# Shaping a Minibinder Against a Leeuwenhoekiella S33 Protein

The starting design is a 71-residue minibinder whose three helices cradle a largely hydrophobic helix and adjoining loop of the target, a serine aminopeptidase S33 domain-containing protein from Leeuwenhoekiella. All structures and outcomes here come from computational prediction, not measurement.

Target sequence: MSQELKSTRFTGEIPHYKLFGRSWKASKQKAVVCIIHGFGEHIGRYAHVVDFLVQNGIGCYAIDLPGHGKSSGKRGVIRSFQDVILAVDYVYEKALKDNPNTPVFLYGHSMGGGIVLRYLLLTSIPPAGALVTSPWLRLVKNPNAIAIVLGRIALNFGFNPVRETKLDPKELSRDLETGKAYEADELVHHQACLRLYFDLSDNGTHLMHKEFDFRTPILLAHGTADQITQYDASAKLAEKHKAQIQFKSWPGLRHETHNELNKHEVLQVYTQWILDQVN

Starting design: NEEVREAFRIIKRFLEAFIEIAEEEYGGTPEFEVYEKRYDKLMKLIEEYMKRDGSFATFEDFYKRIIELVQ

Structure prediction before any mutation:
């Protein structure tokens, strides 16, 4: 029926950045979700996810993180991890303000998954729940020890060079059209400064090292064939926090479960989990 | 292990390059004095480990130490 959903554009102002955002209302809203995208991508890649959620009575908010998509900032550059935390805080507080009588959720993918998990420890107002997919807790492939030492030393001397990060687009999904669209997307970038890499990597290490009270129900989903972020790290995090984290294993799926061959089944599971939290 | 000894040499050469660049950009400023102190600590650690047996275990120990120092 709907080929294109109407959205409201907004600008999120945080220190040092102007963030491009969109929101979508659903008929008789049962819940609202804030979408936090992964490294190098942007909210435009979530159109089908938004369409699915809105058709099921779930309103959406999304922003392009600093240095991504249509948001300001040099591609792949942050000044500190606080920049991405403030971006999540902005969109979450906006969703709360705009929807005072509706449960608000967070939905983070990959890099955004790791950021959302950290944000749950920091926010003064816990969300109704969080959906976390393929989070950056630990990468499958890491720079060698020499490269890590050199990068840490460089940061210690105030050097924050931008490096090209290239992933194999086939690792995003078994659906080859996903990788093709990713490669053709002019708003996708492959650049990360050292600060971005180390802050996100250190965040993952922090989340894995200790037990935390995330203060909200979490659905943590991960494809078993993911060659970008470690499935085993997600399984371990979920096992450590069984009271709050429900773990969904996707046999054979790669990094972007929402873009997989069976994405309609995947999105049904995610949507139903959100609706179940609302009662 | 020659690969481990080469790793130390590579790290040392890069540290020498970093301090040269920092001196060129910040020489004579308070910022450079901070970088000089960091250079001295890091170089001392690198040279201490270069005197050891060059084993993989020695490099693993160095790695832990230097990561702690630069955080």
């Amino acid at each position: 029926m709907s080929q294109e959903l109407k959205s409201t554009r907004f600008t999120g102002e945080i220190p040092h950045y102007k963030l491009f955002g969109r929101s979508w209302k659903a008929s008789k809203q049962k819940a609202v979700v804030c979408i936090i995208h992964g490294f190098g991508e942007h909210i435009g890649r979530y159109a089908h996810v938004v369409d699915f959620l809105v058709q099921n009575g779930i309103g959406c908010y999304a922003i392009d993180l600093p240095g991504h998509g249509k948001s300001s900032g040099k591609r792949g550059v942050i000044r500190s991890f606080q920049d991405v935390i403030l971006a999540v805080d902005y969109v979450y507080e906006k969703a709360l303000k705009d929807n005072p009588n509706t449960p608000v959720f967070l939905y983070g993918h990959s890099m955004g998954g790791g950021i959302v998990l950290r944000y749950l420890l920091l926010t003064s107002i816990p969300p109704a729940g969080a959906l976390v997919t393929s989070p950056w807790l630990r990468l499958v492939k890491n720079p060698n020890a020499i490269a890590i030492v050199l990068g840490r030393i460089a940061l210690n001397f105030g050097f924050n060079p931008v490096r090209e990060t290239k992933l194999d687009p086939k690792e995003l999904s078994r659906d080859l059209e996903t990788g093709k669209a990713y490669e053709a997307d002019e708003l996708v970038h492959h650049q990360a400064c050292l600060r971005l890499y180390f802050d996100l990597s250190d965040n993952g290490t922090h989340l894995m090292h200790k037990e935390f009270d995330f203060r909200t129900p979490i659905l943590l989903a991960h494809g078993t064939a993911d060659q970008i972020t470690q499935y085993d790290a997600s399984a371990k995090l979920a096992e450590k926090h069984k009271a709050q984290i429900q773990f969904k294993s996707w046999p054979g799926l790669r990094h972007e479960t929402h873009n997989e061959l069976n994405k309609h089944e995947v999105l049904q599971v995610y949507t139903q989990w959100i609706l179940d939290q609302v009662n | 292990n020659e690969e481990v000894r080469e790793a130390f040499r590579i790290i040392k050469r890069f540290l020498e390059a970093f301090i040269e660049i920092a001196e060129e950009e910040y020489g004579g400023t308070p910022e450079f004095e901070v970088y000089e102190k960091r250079y001295d600590k890091l170089m001392k650690l690198i040279e201490e480990y270069m005197k050891r047996d060059g084993s993989f275990a020695t490099f693993e120990d160095f790695y832990k130490r230097i990561i702690e120092l630069v955080q």

Binder helix 1 runs along the target from Ile146 to Phe159, helix 2 gathers around Asn156 and Phe157, and helix 3 covers the stretch from Ala145 to Asn156. Throughout, residues numbered 145–159 are the target's and lower numbers are the binder's. Each variant is compared with the parent sequence, the best design so far.

## Tyr63→Val

Problem: Tyr63, in helix 3, rests against the target's Ala145, Ile148 and Val149. What happens if it shrinks to valine?

Solution: The change is predicted to be tolerated, but brings no gain and is not kept. Valine reaches only Val149, so the ring's other contacts appear dispensable.

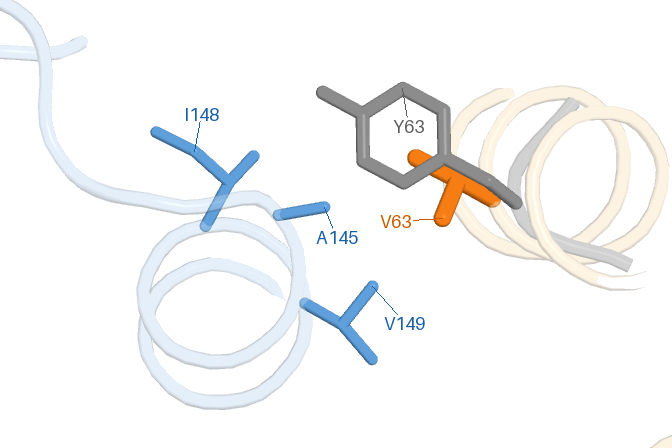
Tyr63→Val beside Ala145, Ile148 and Val149, with the old side chain gray, the new one orange and target residues blue. Here and below, any dashes link polar atoms that lie close in one sampled model; the description keeps to bonds found in a majority of the models.

## Ala22→Asp

Problem: Ala22, in helix 1, only grazes the target's Phe157. How does aspartate fare there?

Solution: It is predicted to be severely damaging, and is dropped. The variant finds no reliable placement, perhaps because a carboxylate is costly to shield from water beside a hydrophobic ring.

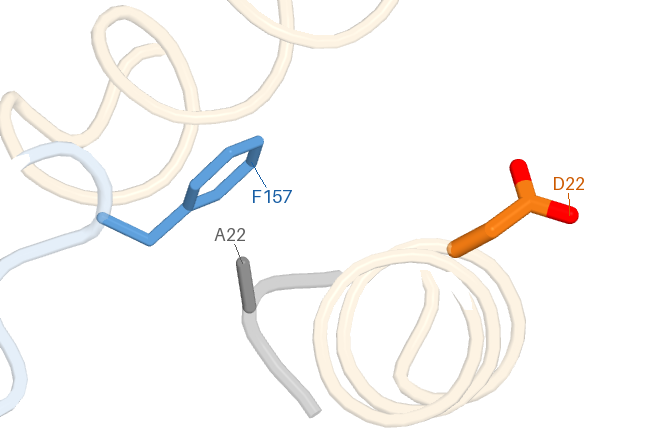
Ala22→Asp near Phe157, with the variant laid onto the earlier design's pose.

## Ile21→Arg

Problem: Ile21, in helix 1, leans on the target's loop residue Phe159. What does arginine do in its place?

Solution: This change is predicted to be advantageous and enters the parent sequence. The partner is still Phe159, so the contacts alone do not explain the gain. A long, unbranched side chain may fit the ring better.

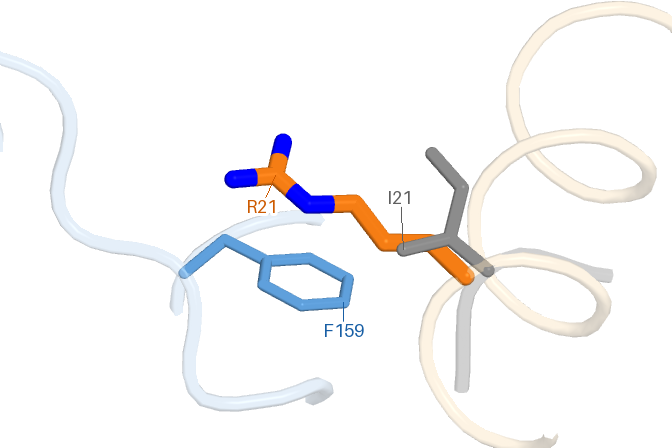
Ile21→Arg next to Phe159.

## Phe14→Leu

Problem: Phe14, in helix 1, meets the target's Leu150. Can leucine do the same job?

Solution: The swap is predicted to be severely damaging and is discarded. No convincing complex emerges, suggesting that the ring fills space a smaller hydrophobic residue cannot.

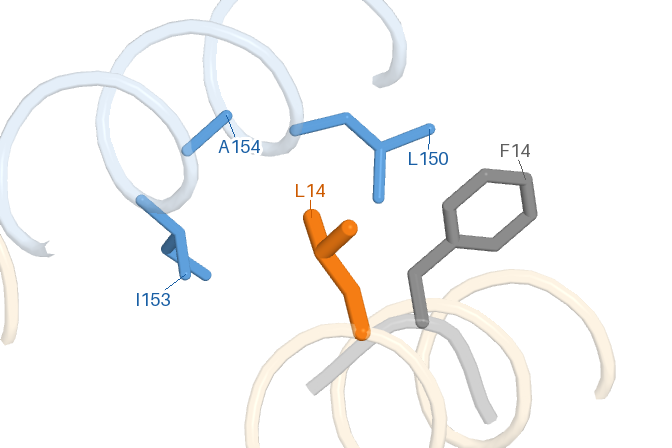
Phe14→Leu with Leu150, Ile153 and Ala154.

## Arg21→Met

Problem: Arg21 lies against the target's Phe159. What follows when uncharged methionine replaces it?

Solution: Methionine is predicted to be tolerated, and with nothing gained overall, arginine stays. Met21 retains Phe159, while binder Ile19 picks up Phe157. The advantage over isoleucine therefore seems to come from length and flexibility more than charge.

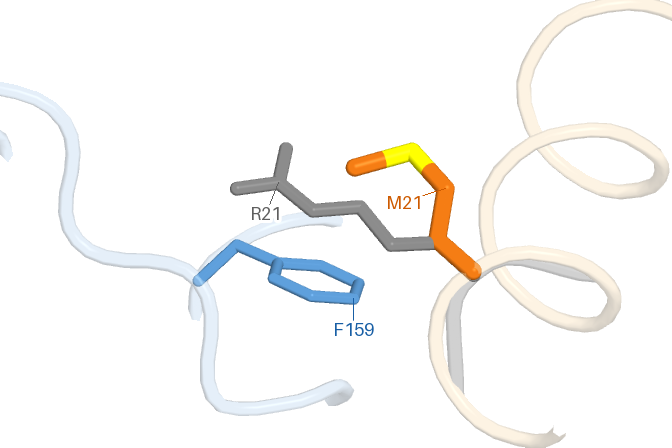
Arg21→Met next to Phe159.

## Phe62→Leu

Problem: Phe62, in helix 3, makes no consistent contact with the target. What is the effect of leucine here?

Solution: The effect is predicted to be severely damaging, so Phe62 remains. Leucine makes no consistent contact either, but binder Ile11 loses Leu150. The ring may brace the helical bundle and so position the interface indirectly.

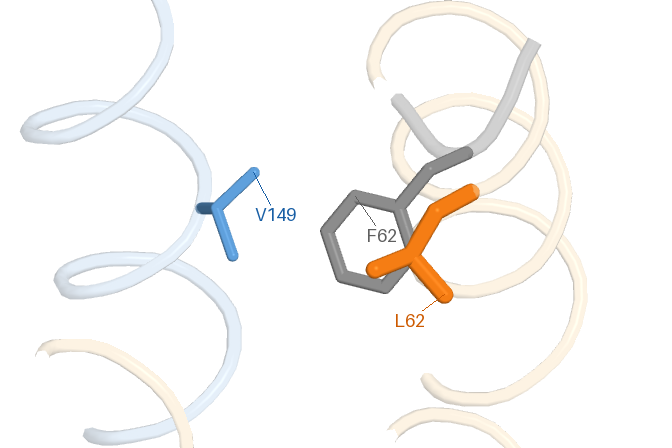
Phe62→Leu shown with Val149.

## Ile11→Phe

Problem: Ile11, in helix 1, nestles against the target's Val149 and Leu150. How does phenylalanine compare?

Solution: It is predicted to be highly damaging and is set aside. The binding arrangement becomes uncertain, probably because a rigid ring crowds a space suited to isoleucine.

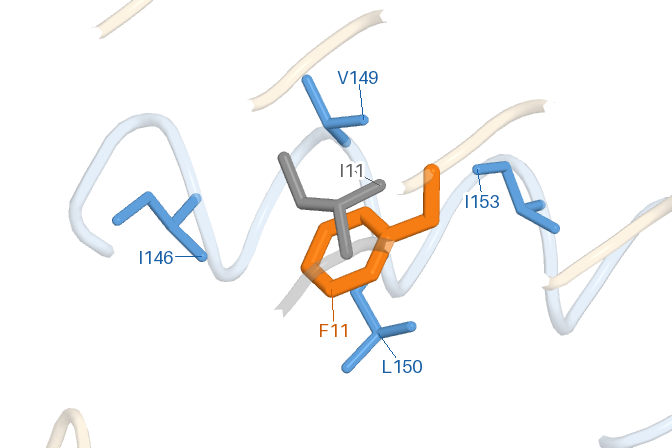
Ile11→Phe among Ile146, Val149, Leu150 and Ile153.

## Tyr35→Met

Problem: Tyr35, in helix 2, sits against the target's Phe157. What happens with flexible methionine?

Solution: The change is predicted to be damaging, and tyrosine is retained. Met35 still touches Phe157, and binder Phe14 gains Ile153, so contact alone is not enough. Tyrosine's flat ring may match this surface more closely.

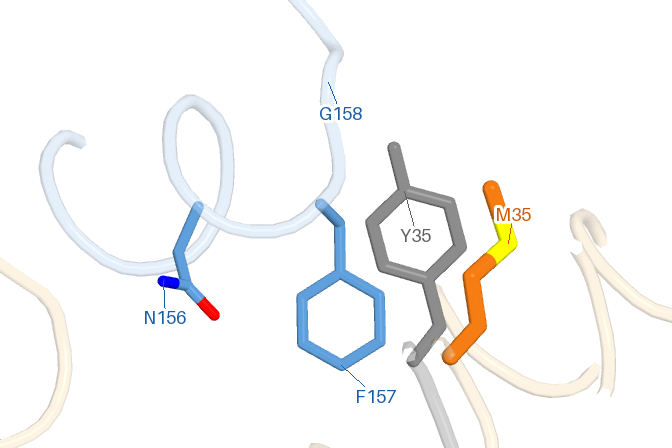
Tyr35→Met beside Asn156, Phe157 and Gly158.

## Leu15→Tyr

Problem: Leu15, in helix 1, also touches the target's Phe157. What does tyrosine offer here?

Solution: Tyrosine is predicted to be severely damaging and goes no further. The variant has no dependable position on the target. Its extra bulk and hydroxyl may fit poorly among the side chains enclosing Phe157.

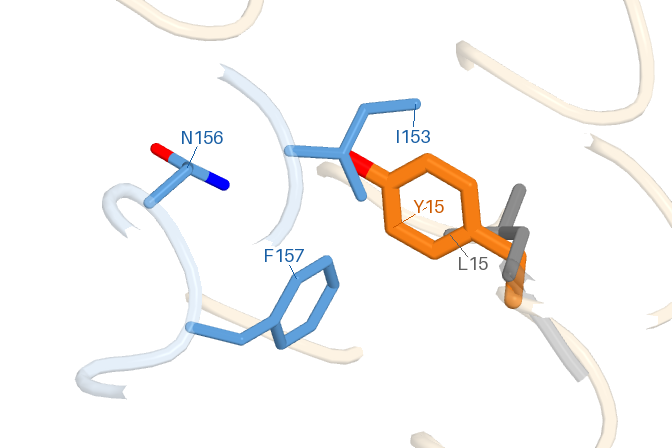
Leu15→Tyr with Ile153, Asn156 and Phe157.

## Tyr35→Trp

Problem: Return to Tyr35 and its contact with the target's Phe157. How does a larger aromatic residue perform?

Solution: Tryptophan is predicted to be highly damaging, more so than methionine, and is rejected. No trustworthy complex is found. Together, the two variants suggest that this position needs a ring of about tyrosine's size.

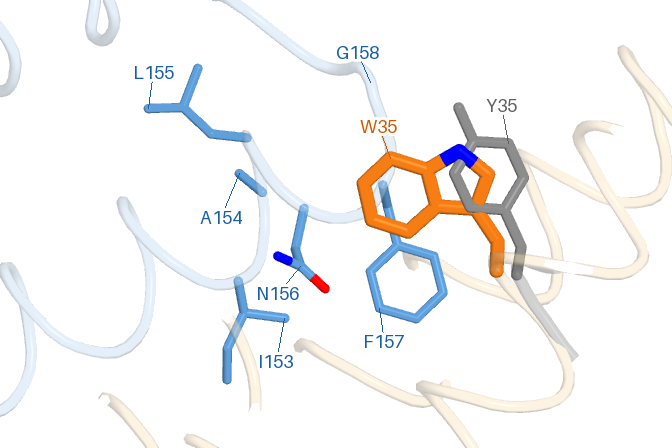
Tyr35→Trp beside the stretch from Ile153 to Gly158, with the variant laid onto the earlier design's pose.

## Val70→Leu

Problem: Val70, in helix 3, touches the target's Arg152 and Asn156 and hydrogen-bonds to Asn156 through its own backbone. What does leucine do here?

Solution: Leucine is predicted to be advantageous and joins Arg21 in the parent sequence. It preserves those interactions and also reaches Ile153. The longer side chain probably covers hydrophobic surface that valine leaves open.

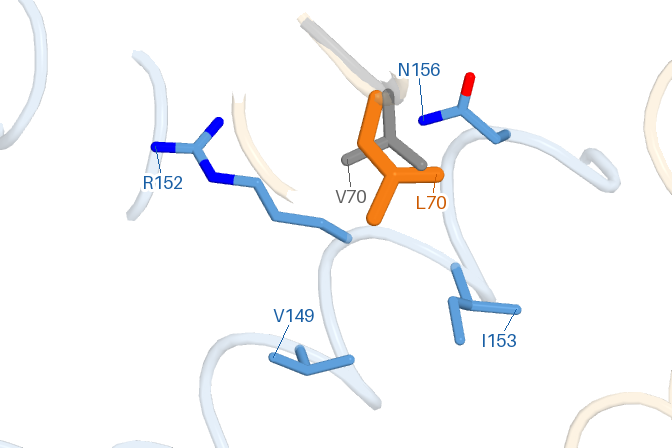
Val70→Leu with Val149, Arg152, Ile153 and Asn156.

## Phe18→Met

Problem: Phe18, in helix 1, contacts the target's Ile153, Ala154, Phe157 and Phe159. What comes of exchanging it for methionine?

Solution: The exchange is predicted to be strongly advantageous and is carried forward. Met18 keeps the same partners. Elsewhere, binder Ile10 gains Leu150 and Phe14 gains Ile153 and Ala154, while Ile67 loosens from Arg152. A slimmer, more pliable side chain may let helix 1 settle closer.

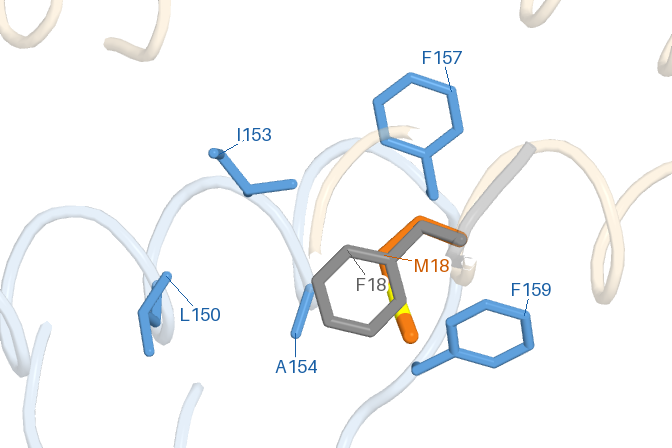
Phe18→Met among Leu150, Ile153, Ala154, Phe157 and Phe159.

## Ile67→Leu

Problem: Ile67, in helix 3, now only brushes the target's Ile148, Val149 and Arg152. Does moving its branch point, as in leucine, matter?

Solution: The change is predicted to be tolerated, leaving the parent sequence as it is. Leu67 skims Ile148 and Arg152, and binder Ile10 loses Leu150. Such glancing contact probably demands little of the exact shape.

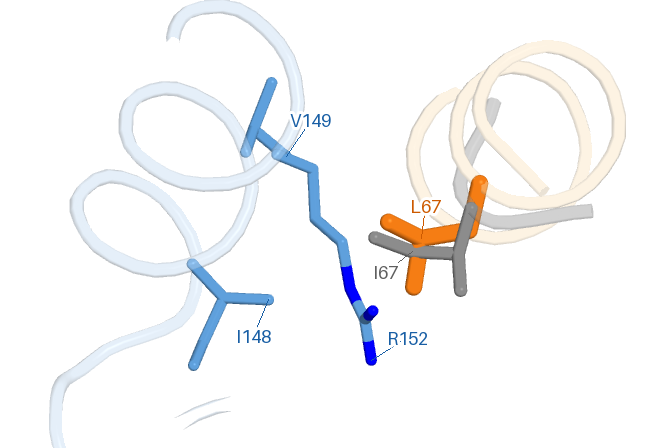
Ile67→Leu near Ile148, Val149 and Arg152.

## Ala7→Lys

Problem: Ala7, in helix 1, touches the target's Ile146. What happens when lysine takes over?

Solution: Lysine is predicted to be tolerated, though without a benefit it is not adopted. It keeps Ile146, which binder Ile11 and Phe59 now also engage, while Ile10 loses Leu150. Its hydrocarbon stem may supply the contact while its charge stays in water.

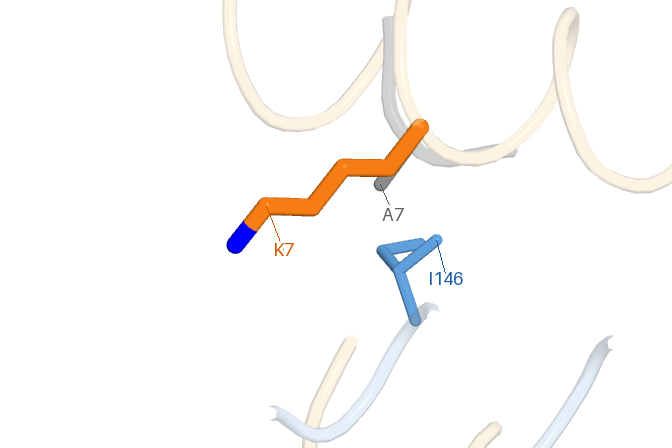
Ala7→Lys next to Ile146.

## Phe59→His

Problem: Phe59, in helix 3, now lightly touches the target's Ala145 and Ile146. How does histidine's more polar ring fare?

Solution: Histidine is predicted to be damaging, so Phe59 stays. His59 holds no lasting contact. Binder Ala7 loses Ile146, and Ile10 and Ile11 lose Leu150, although Leu15 gains Ile153 and Tyr63 gains Ile146. Phenylalanine may help keep this end of the bundle seated.

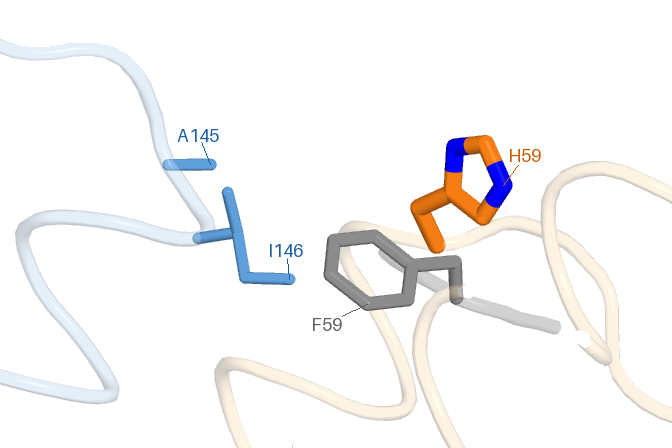
Phe59→His near Ala145 and Ile146.

## The resulting design

The best design combines Ile21→Arg, Val70→Leu and Phe18→Met. It is predicted to be a large improvement on the start, with a confidently modelled interface.

Final design: NEEVREAFRIIKRFLEAMIERAEEEYGGTPEFEVYEKRYDKLMKLIEEYMKRDGSFATFEDFYKRIIELLQ

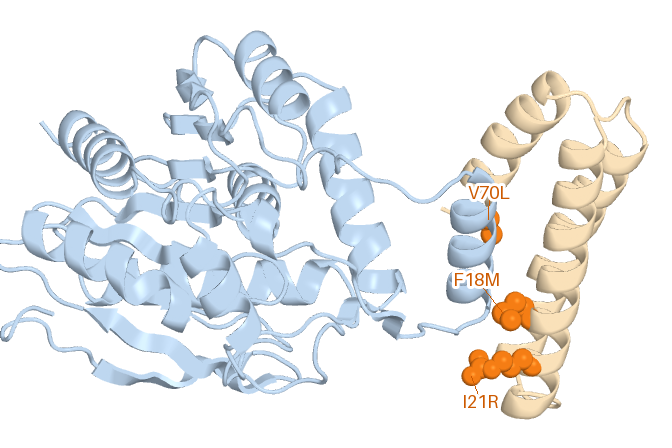
The final complex, with the target pale blue, the binder pale orange and side chains that differ from the start as orange spheres.

## What this target wants from a binder

The predictions favor closely fitted hydrophobic side chains along the target's helix. In binder helix 1, that means isoleucine at 11 against Val149 and Leu150, phenylalanine at 14 across Leu150, Ile153 and Ala154, and flexible methionine at 18. Phe159 is best served by a long, unbranched residue at 21, either arginine or methionine.

The target's Phe157 is enclosed by binder Leu15, Met18, Tyr35, Arg38, Tyr39 and Leu42, with Arg38 also hydrogen-bonding to the backbone of Asn156. Of these, positions 38, 39 and 42 remain untested. In helix 3, the predictions favor leucine at 70, reaching Ile153, and phenylalanine at 59 and 62, apparently as supports. Positions 7, 63 and 67 offer some freedom.

The predictions argue against larger rings at 11, 15 and 35, aspartate at 22, histidine at 59, and aliphatic replacements for the rings at 14, 35 and 62.